The target is sulfite oxidase from Candidatus Kryptonia, possibly a single domain of it: MPFFIVQHRHESNNCPAKNPELGQMLLKHLASAKDYKIEIKSEGVVDGSHRLFLFVESESRENVENFMKPFSQFGEVEILSASLCESVVERGGC

The starting binder is an antibody Fv: VH: QVQLVESGAEVKKPGSSVKVSCKASGGSFDTLVLSWVRQAPGRGLEWMGRFILFWDDTNYAQNFPGRVTITADKSTSTVYMELRSLTSDDTAVYYCARQKNFLIMDVWGQGTMVTVSS VL: AIRMTQSPSTLSASVGDRVTITCRASQTINDFLAWYQQKPGKAPKLLIYDATSLQSGVPSRFSGSGSGTEFTLTISSLQPDDFATYYCQQDRSLTAYTFGQGTRLEIK

This is the structural model for those sequences.
């Protein structure tokens, strides 16, 4: 299954965690990943920099784009096709 | 930049319904949250509800129980607000507005005057 | 529902004056408050968000202050273009937004 690294960045004045109701809506959205045919392998926010990283598996980039649409409200979303390190080594190249 | 254009003024009889359109351009429609806000002549602003395009979902204000339906047509980049069972108290200008971060309404349509009279 | 009350209801002032409009919330809304300007026949225009942050393109003579339950909008040097009605709005509740009743600013 294709693997993606996803970054969302927002400015501090647009941080959704600032509003408790909005923060809960976005946590609920993250919990709904299976409805978008997404499996979140790992996720986290970089302390002090307003950047969210997701490591996800999905059959298509389009599913990841649809899943990330709510975060486009608050800032930029970057979706990168990626491989596990083991897969890169096995095929002999990035 | 997102721009919102609403349908033209309407005159309606009590007991009927009205459906106002809001066409969005200049942005990605699927990422929008579009709210409806009304203003009776000489009165303040009243939030009616919204359509959340990226969730294909709605929220409605409690003061319009069962009377408001908000829908979207992604093929035409248009959101609709239907208000049923009209009375003279529903005479107002109806605005659509882009809601940024679910908080502020930073882009507004021009407004649609709806007049309800016998 | 969070009730928003503005004062005064009408304010008359001269060009160059410092003008202050007050908005009170029935319960704490932290800094989840916006200010809008509306001119006759036009849609509202966002001025201030998060109680104190100036929207892009809004003149620097506009400023917001306050937190909790009491908020102010200040125009430091009133201009003729500032004739309008001003509304505050709380966005603490994401499904029950409420607006103040408005303050009509008249230029003498």
């Amino acid at each position: 299954m294709p693997f993606f690294i996803v970054q969302h960045r927002h400015e501090s004045n647009n941080c959704p965690a600032k509003n408790p109701e909005l923060g809960q809506m976005l946590l609920k959205h993250l919990a709904s990943a299976k409805d978008y045919k997404i499996e979140i392998k790992s996720e986290g926010v970089v302390d002090g920099s307003h950047r969210l990283f997701l490591f996800v598996e999905s059959e298509s980039r389009e599913n990841v784009e649809n899943f990330m649409k709510p975060f486009s409200q608050f800032g930029e979303v970057e979706i990168l096709s990626a491989s596990l390190c083991e897969s890169v080594v096995e095929r002999g190249g990035c | 930049q997102v721009q919102l254009v609403e349908s033209g003024a309407e005159v309606k009889k009590p007991g009927s319904s009205v459906k106002v359109s809001c066409k969005a351009s200049g942005g990605s429609f699927d990422t929008l949250v579009l709210s409806w806000v009304r203003q009776a002549p000489g009165r303040g602003l009243e939030w009616m509800g919204r359509f959340i395009l990226f969730w294909d979902d709605t929220n409605y204000a409690q003061n319009f129980p069962g009377r408001v339906t908000i829908t979207a047509d992604k093929s035409t980049s248009t959101v609709y607000m239907e208000l049923r069972s009209l009375t003279s108290d529903d005479t107002a200008v109806y605005y659509c507005a882009r809601q940024k971060n679910f908080l502020i309404m930073d882009v507004w349509g021009q407004g649609t005057m709806v007049t309800v009279s016998s | 529902a969070i009730r928003m009350t503005q004062s005064p209801s009408t304010l008359s002032a001269s060009v160059g004056d410092r003008v202050t409009i007050t908005c009170r919330a029935s319960q704490t809304i932290n800094d989840f408050l916006a200010w809008y300007q509306q001119k006759p026949g036009k849609a509202p225009k966002l001025l201030i968000y998060d109680a104190t942050s100036l929207q892009s393109g809004v003149p620097s003579r506009f400023s917001g202050s306050g937190s909790g339950t009491e908020f102010t909008l200040t125009i430091s040097s009133l201009q003729p273009d500032d004739f309008a009605t001003y509304y505050c709005q709380q966005d603490r509740s994401l499904t029950a937004y409420t607006f103040g009743q408005g303050t009509r600013l008249e230029i003498k």

The site is mostly helical. It includes the target's hydrophobic L22, M25, L26, P70 and F74, polar N14, N19, H29 and Q73, and charged K18, E21 and K69. Numbering is sequential along each chain. Binder residues are marked heavy-chain or light-chain, and all others belong to the target.

None of these binders has been made or tested; all structures and binding outcomes are computed. Each design is built from the running best, initially the starting binder, and compared with it.

## Design 1

Q: What is the predicted binding outcome of heavy-chain N101D?

A: A reduction. Aspartate keeps the hydrogen bond to target N14 and the contact with F74, but the backbone hydrogen bond to Q73 disappears. A negative charge may be costly beside the target's aromatic ring.

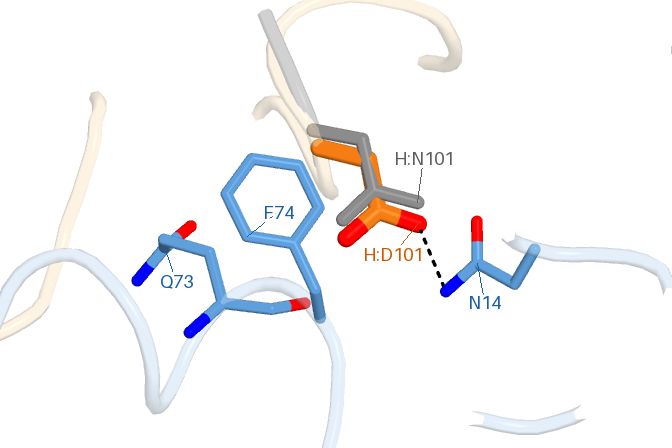
Heavy-chain N101D, with the old side chain in gray, the new one in orange, and target N14, Q73 and F74 in blue. In every panel, a dashed line is a polar contact in that particular model; only those that persist from model to model count as bonds in the text.

## Design 2

Q: If light-chain L94I is the only difference from the running best, does binding stay the same?

A: No, it is predicted to increase, and the mutation is kept. Isoleucine retains the contacts with target E21 and L22 and adds M25, so its branching may suit this hydrophobic patch. Light-chain D91 and R92 also gain backbone hydrogen bonds to target N19, while the arginine trades its salt bridge with E21 for contact with P20.

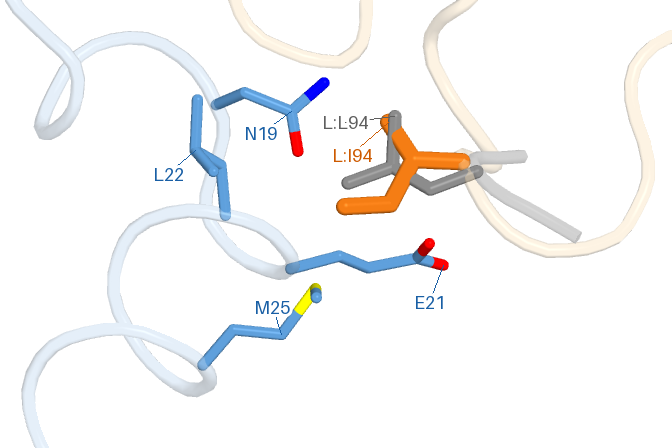
Light-chain L94I with target N19, E21, L22 and M25.

## Design 3

Q: Is the variant with heavy-chain F54Y/F102I and light-chain F32N better or worse at binding?

A: It is predicted to be worse. Heavy-chain Y54 loses target K69, heavy-chain I102 loses M25, and light-chain N32 only grazes K18 and N19. Thinner packing is a plausible cause, though no single mutation can be blamed.

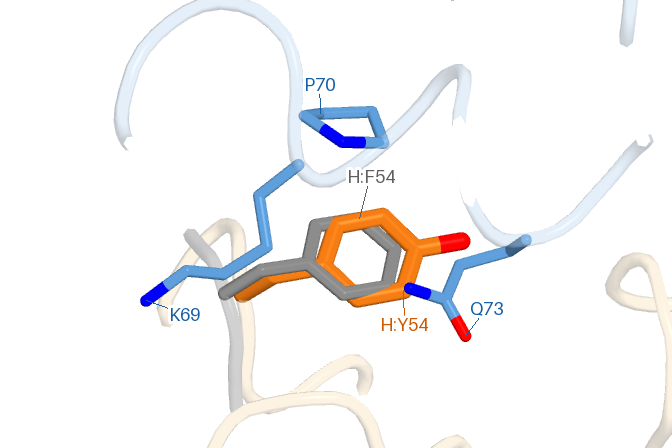
Heavy-chain F54Y with target K69, P70 and Q73.

## Design 4

Q: After heavy-chain T31I and light-chain F32L/R92I, how well does this binder bind?

A: Better than before, by prediction, and all three are carried forward. Heavy-chain I31 replaces a backbone hydrogen bond to target Q73 with packing against K69 and Q73, whose side-chain carbons can suit a hydrophobic partner. Light-chain L32 keeps K18 and N19, while light-chain I92 keeps the backbone bond to N19 but loses P20.

The unchanged heavy-chain F54 also leaves target Q73 and reaches H29, Y36 and N66. This broader seating may contribute, but the mutations' separate effects are unknown.

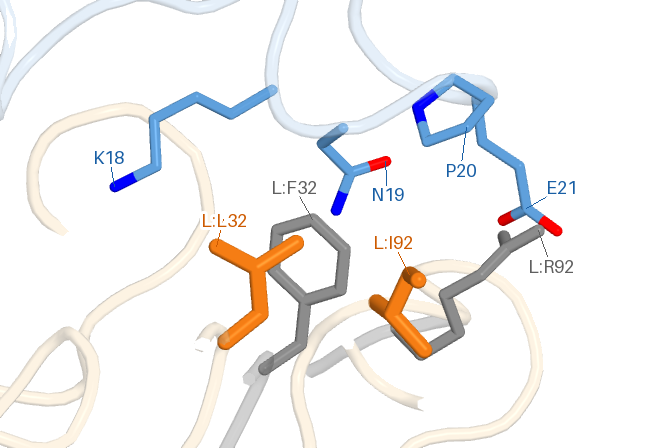
Light-chain F32L/R92I with target K18, N19, P20 and E21.

## Design 5

Q: Does light-chain D91Y alter association with the target?

A: No, predicted association is about the same, and the running best stands. The hydrogen bond to target N19 uses the binder's backbone, which either residue can supply. Heavy-chain I52 gains contact with M25 without clear benefit.

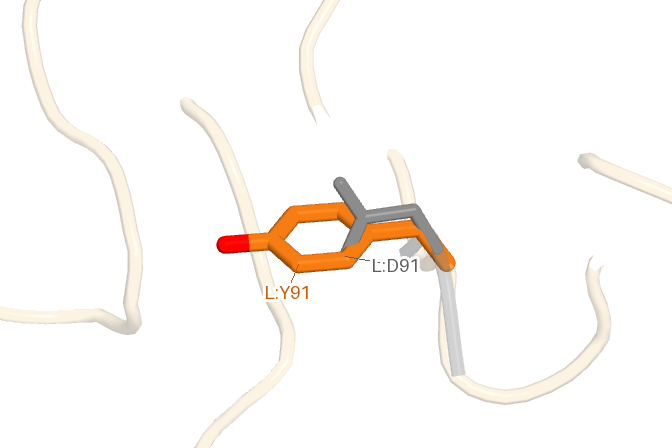
Light-chain D91Y, with no target residue near enough to draw.

## Design 6

Q: What is the predicted binding outcome of heavy-chain I31Y/F54W/L103V?

A: A reduction. Heavy-chain Y31 reaches target S72, but heavy-chain W54 gives up H29, Y36 and N66 for Q73. Heavy-chain V103 loses L22 and scarcely meets N19. Tryptophan may be too bulky, or valine too short.

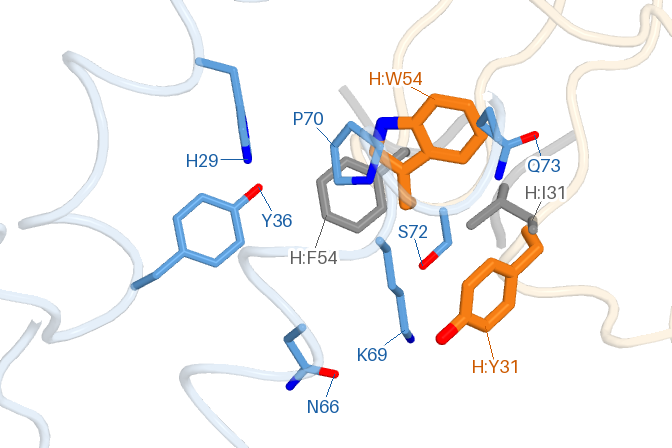
Heavy-chain I31Y/F54W with target H29, Y36, N66, K69, P70, S72 and Q73.

## Design 7

Q: With heavy-chain D30N as the only change, does binding stay the same?

A: No, it is predicted to decrease. Asparagine is similar in size but neutral, so the salt bridge to target K69 is lost, suggesting that charge matters here. Heavy-chain F54 also slips away from H29, Y36 and N66.

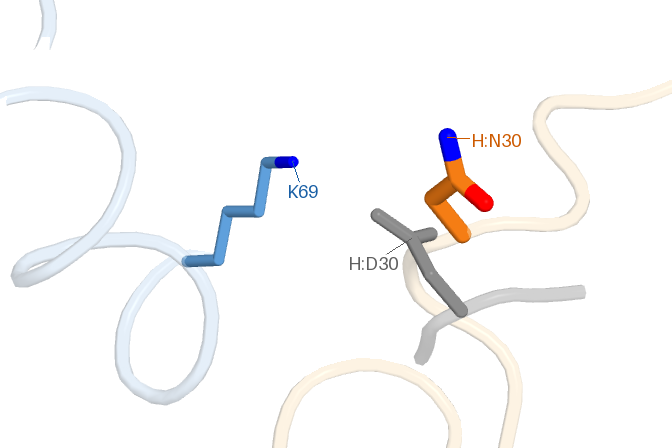
Heavy-chain D30N with target K69.

## Design 8

Q: Is the light-chain I92V variant better or worse at binding than the running best?

A: It is predicted to be worse. The backbone hydrogen bond to target N19 survives, so local contacts do not explain the result. Heavy-chain F54 again leaves H29, Y36 and N66, which may point to an indirect effect.

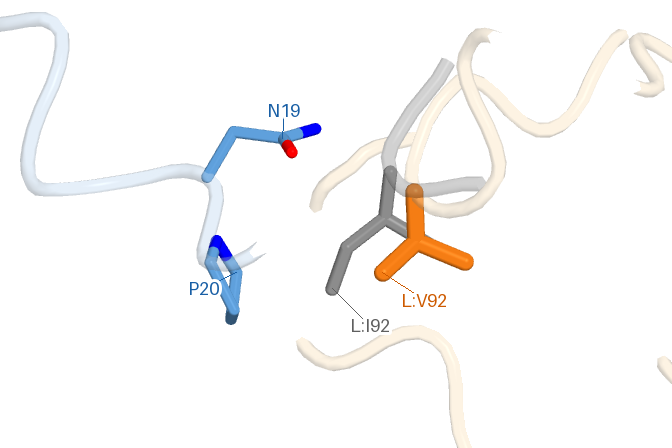
Light-chain I92V with target N19 and P20.

## Design 9

Q: After heavy-chain T58A and light-chain I29V/L32N, how well does this binder bind?

A: Less well than before, by prediction. Heavy-chain position 58 and light-chain position 29 have no lasting target contact before or after. Light-chain N32 loses leucine's packing against K18 and N19 without forming hydrogen bonds in return. That may contribute, as may heavy-chain F54 losing H29, Y36 and N66.

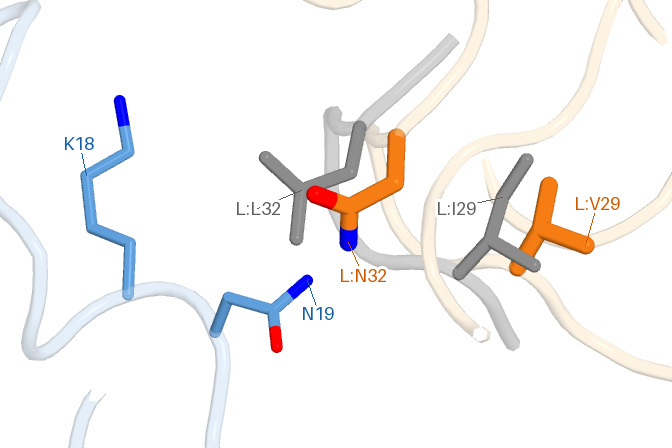
Light-chain I29V/L32N with target K18 and N19.

## Design 10

Q: Does light-chain I29V alone alter association with the target?

A: No, modelled association is essentially unaffected, and the running best stands. Neither side chain engages the target steadily. This suggests that the loss in design 9 involves its other mutations.

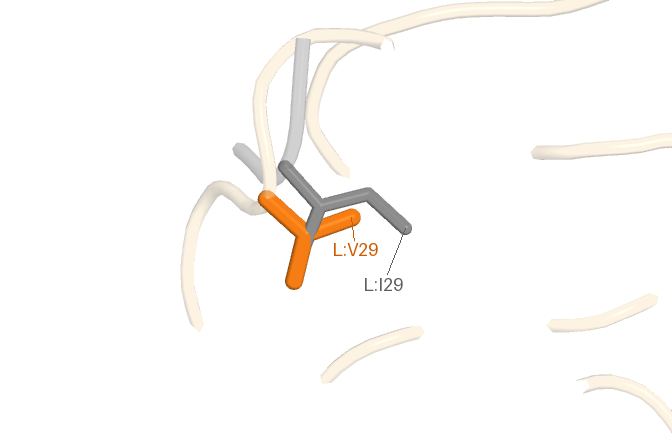
Light-chain I29V, with no target residue near enough to draw.

## Design 11

Q: What is the predicted binding outcome of heavy-chain D30Y/V33K/L103N?

A: A large reduction. The complex cannot be modelled reliably, so the new contacts are unknown. The mutations remove the charge that pairs with target K69, put a lysine near Q73, and replace the leucine lying against N19 and L22 with a polar residue. Any of these could be costly.

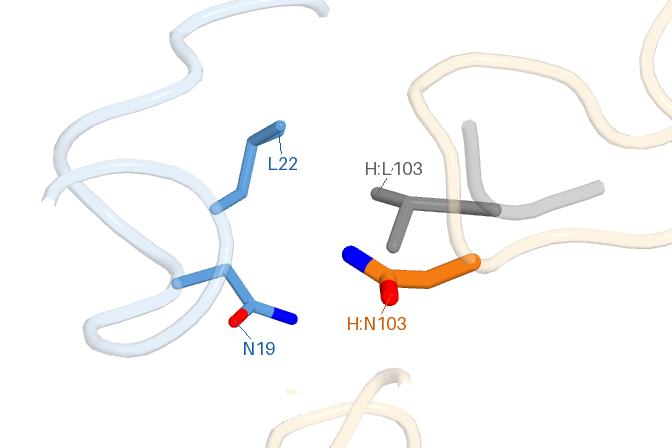
Heavy-chain L103N with target N19 and L22.

## Design 12

Q: If heavy-chain I31S/W55F and light-chain I92Y are the only differences, does binding stay the same?

A: No, it is predicted to fall sharply. Heavy-chain F55 lacks tryptophan's ring NH, losing the hydrogen bond to target H29, and no longer reaches M25 or L26. Heavy-chain S31 swaps packing for a backbone bond to Q73, and heavy-chain D30 loses its salt bridge. Light-chain Y92 adds contact with P20, apparently too little to compensate.

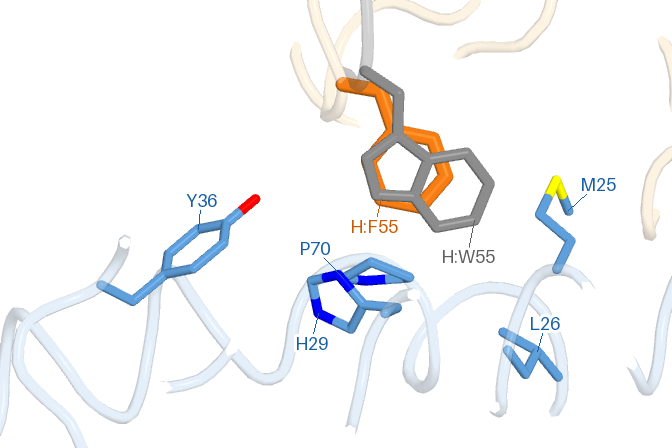
Heavy-chain W55F with target M25, L26, H29, Y36 and P70.

## Design 13

Q: Is the variant with heavy-chain F54S and light-chain L32H/I94V better or worse at binding?

A: It is predicted to be far worse, with no dependable placement on the target. Serine is probably too small to replace a ring spanning target H29, Y36, N66, K69 and P70. The light-chain mutations could also disturb packing around K18, N19, E21 and L22.

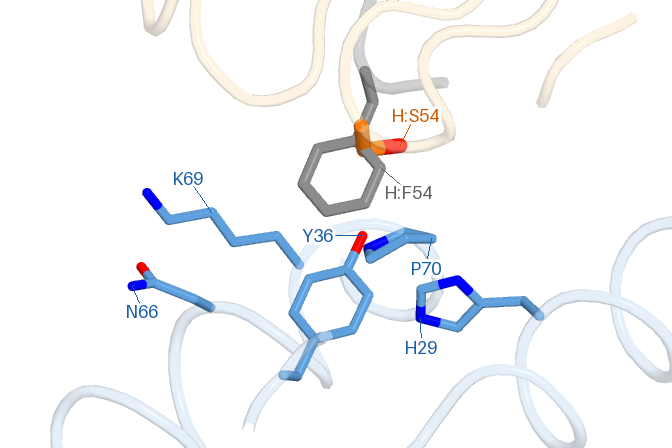
Heavy-chain F54S with target H29, Y36, N66, K69 and P70.

## Design 14

Q: After heavy-chain V33Y/F54Q and light-chain I92A, how well does this binder bind?

A: Far less well, by prediction, and its position is too uncertain to read contacts. The heavy-chain F54 ring is gone again, heavy-chain Y33 adds bulk near target Q73, and light-chain I92 shrinks further than in design 8. Their shares of the loss cannot be separated.

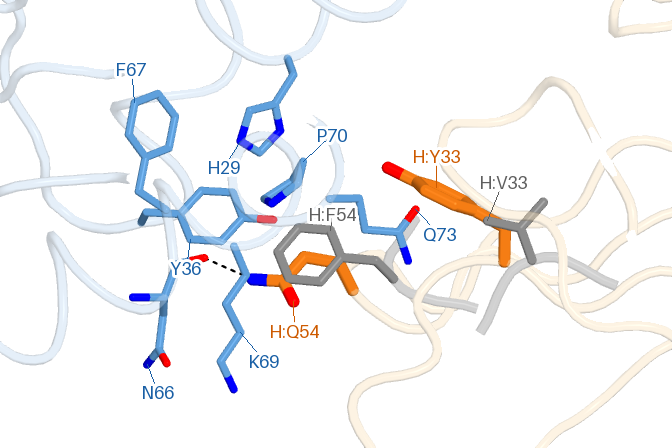
Heavy-chain V33Y/F54Q with target H29, Y36, N66, F67, K69, P70 and Q73.

## Design 15

Q: Does light-chain I29V/L32N/D91Y alter association with the target?

A: Yes, predicted association is promoted, and this becomes the running best. Light-chain N32 replaces leucine's packing with hydrogen bonds to target N19 and the backbone of K18. Light-chain Y91 keeps the backbone bond to N19. Heavy-chain I52 gains M25, heavy-chain F102 gains P70, and light-chain I94 trades L22 for M25.

Light-chain I29V and D91Y are each neutral alone, and light-chain N32 makes neither hydrogen bond in designs 3 and 9. The asparagine's value therefore seems to depend on its surroundings. The tyrosine may help position it, although design 9 also differs by carrying heavy-chain T58A.

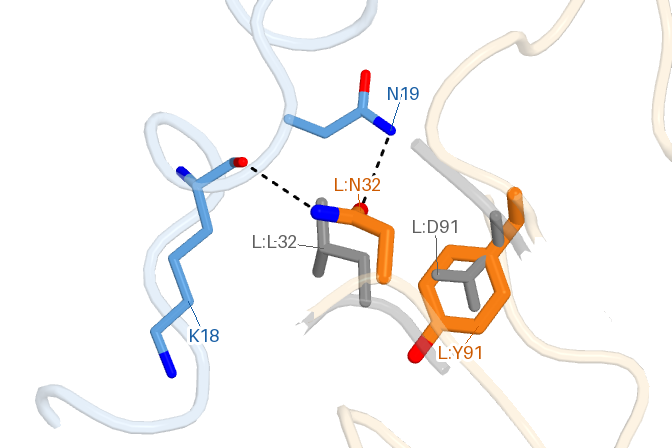
Light-chain L32N/D91Y with target K18 and N19.

## Design 16

Q: What is the predicted binding outcome of heavy-chain I31T/T58A with light-chain Y91R?

A: A large reduction. Heavy-chain T31 exchanges packing against target K69 and Q73 for a backbone bond to Q73, and heavy-chain F54 leaves H29 and Y36, partly reversing design 4. Light-chain R91 keeps the backbone bond to N19, and heavy-chain position 58 still has no lasting contact. Lost packing may matter, but no mutation is isolated.

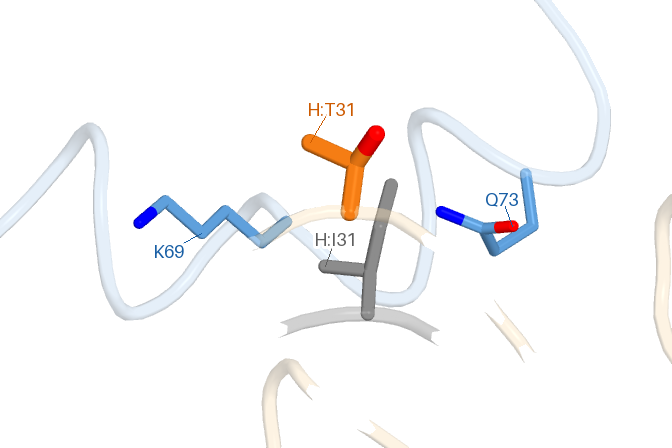
Heavy-chain I31T with target K69 and Q73.

## The overall best

Design 15 is the best, with a confidently modelled interface and far better predicted binding than the start. It carries heavy-chain T31I and light-chain I29V/F32N/D91Y/R92I/L94I.

Its sequence is: VH: QVQLVESGAEVKKPGSSVKVSCKASGGSFDILVLSWVRQAPGRGLEWMGRFILFWDDTNYAQNFPGRVTITADKSTSTVYMELRSLTSDDTAVYYCARQKNFLIMDVWGQGTMVTVSS VL: AIRMTQSPSTLSASVGDRVTITCRASQTVNDNLAWYQQKPGKAPKLLIYDATSLQSGVPSRFSGSGSGTEFTLTISSLQPDDFATYYCQQYISITAYTFGQGTRLEIK

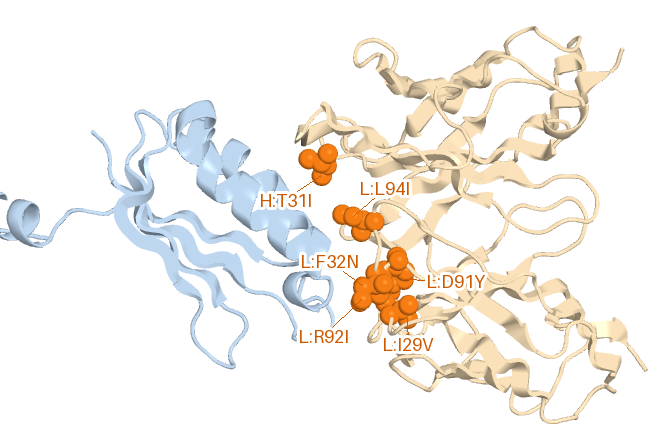
The final complex, with the target in pale blue, the binder in pale orange, and side chains that differ from the start as orange spheres.

## What this target wants

On the heavy chain, the predictions favor a hydrophobic, aromatic core with an acid beside it. Heavy-chain F54 spans target H29, Y36, N66, K69 and P70, while heavy-chain W55 covers M25 and L26 and hydrogen-bonds to H29. Heavy-chain F102 and L103 both meet target L22. Support for these residues, and for heavy-chain I31, comes from contacts and combined mutations. Single mutations support negatively charged heavy-chain D30 opposite K69 and neutral heavy-chain N101 beside F74.

On the light chain, they favor isoleucine over valine at position 92 and over leucine at position 94, next to target P20, E21 and M25. Light-chain N32 is favored where it can hydrogen-bond to K18 and N19, seen here only alongside light-chain V29 and Y91.

The predictions argue against neutralizing heavy-chain D30 or making heavy-chain position 101 acidic. Less directly, they also argue against replacing the heavy-chain interface aromatics, shortening heavy-chain L103 or making it polar, and enlarging heavy-chain V33.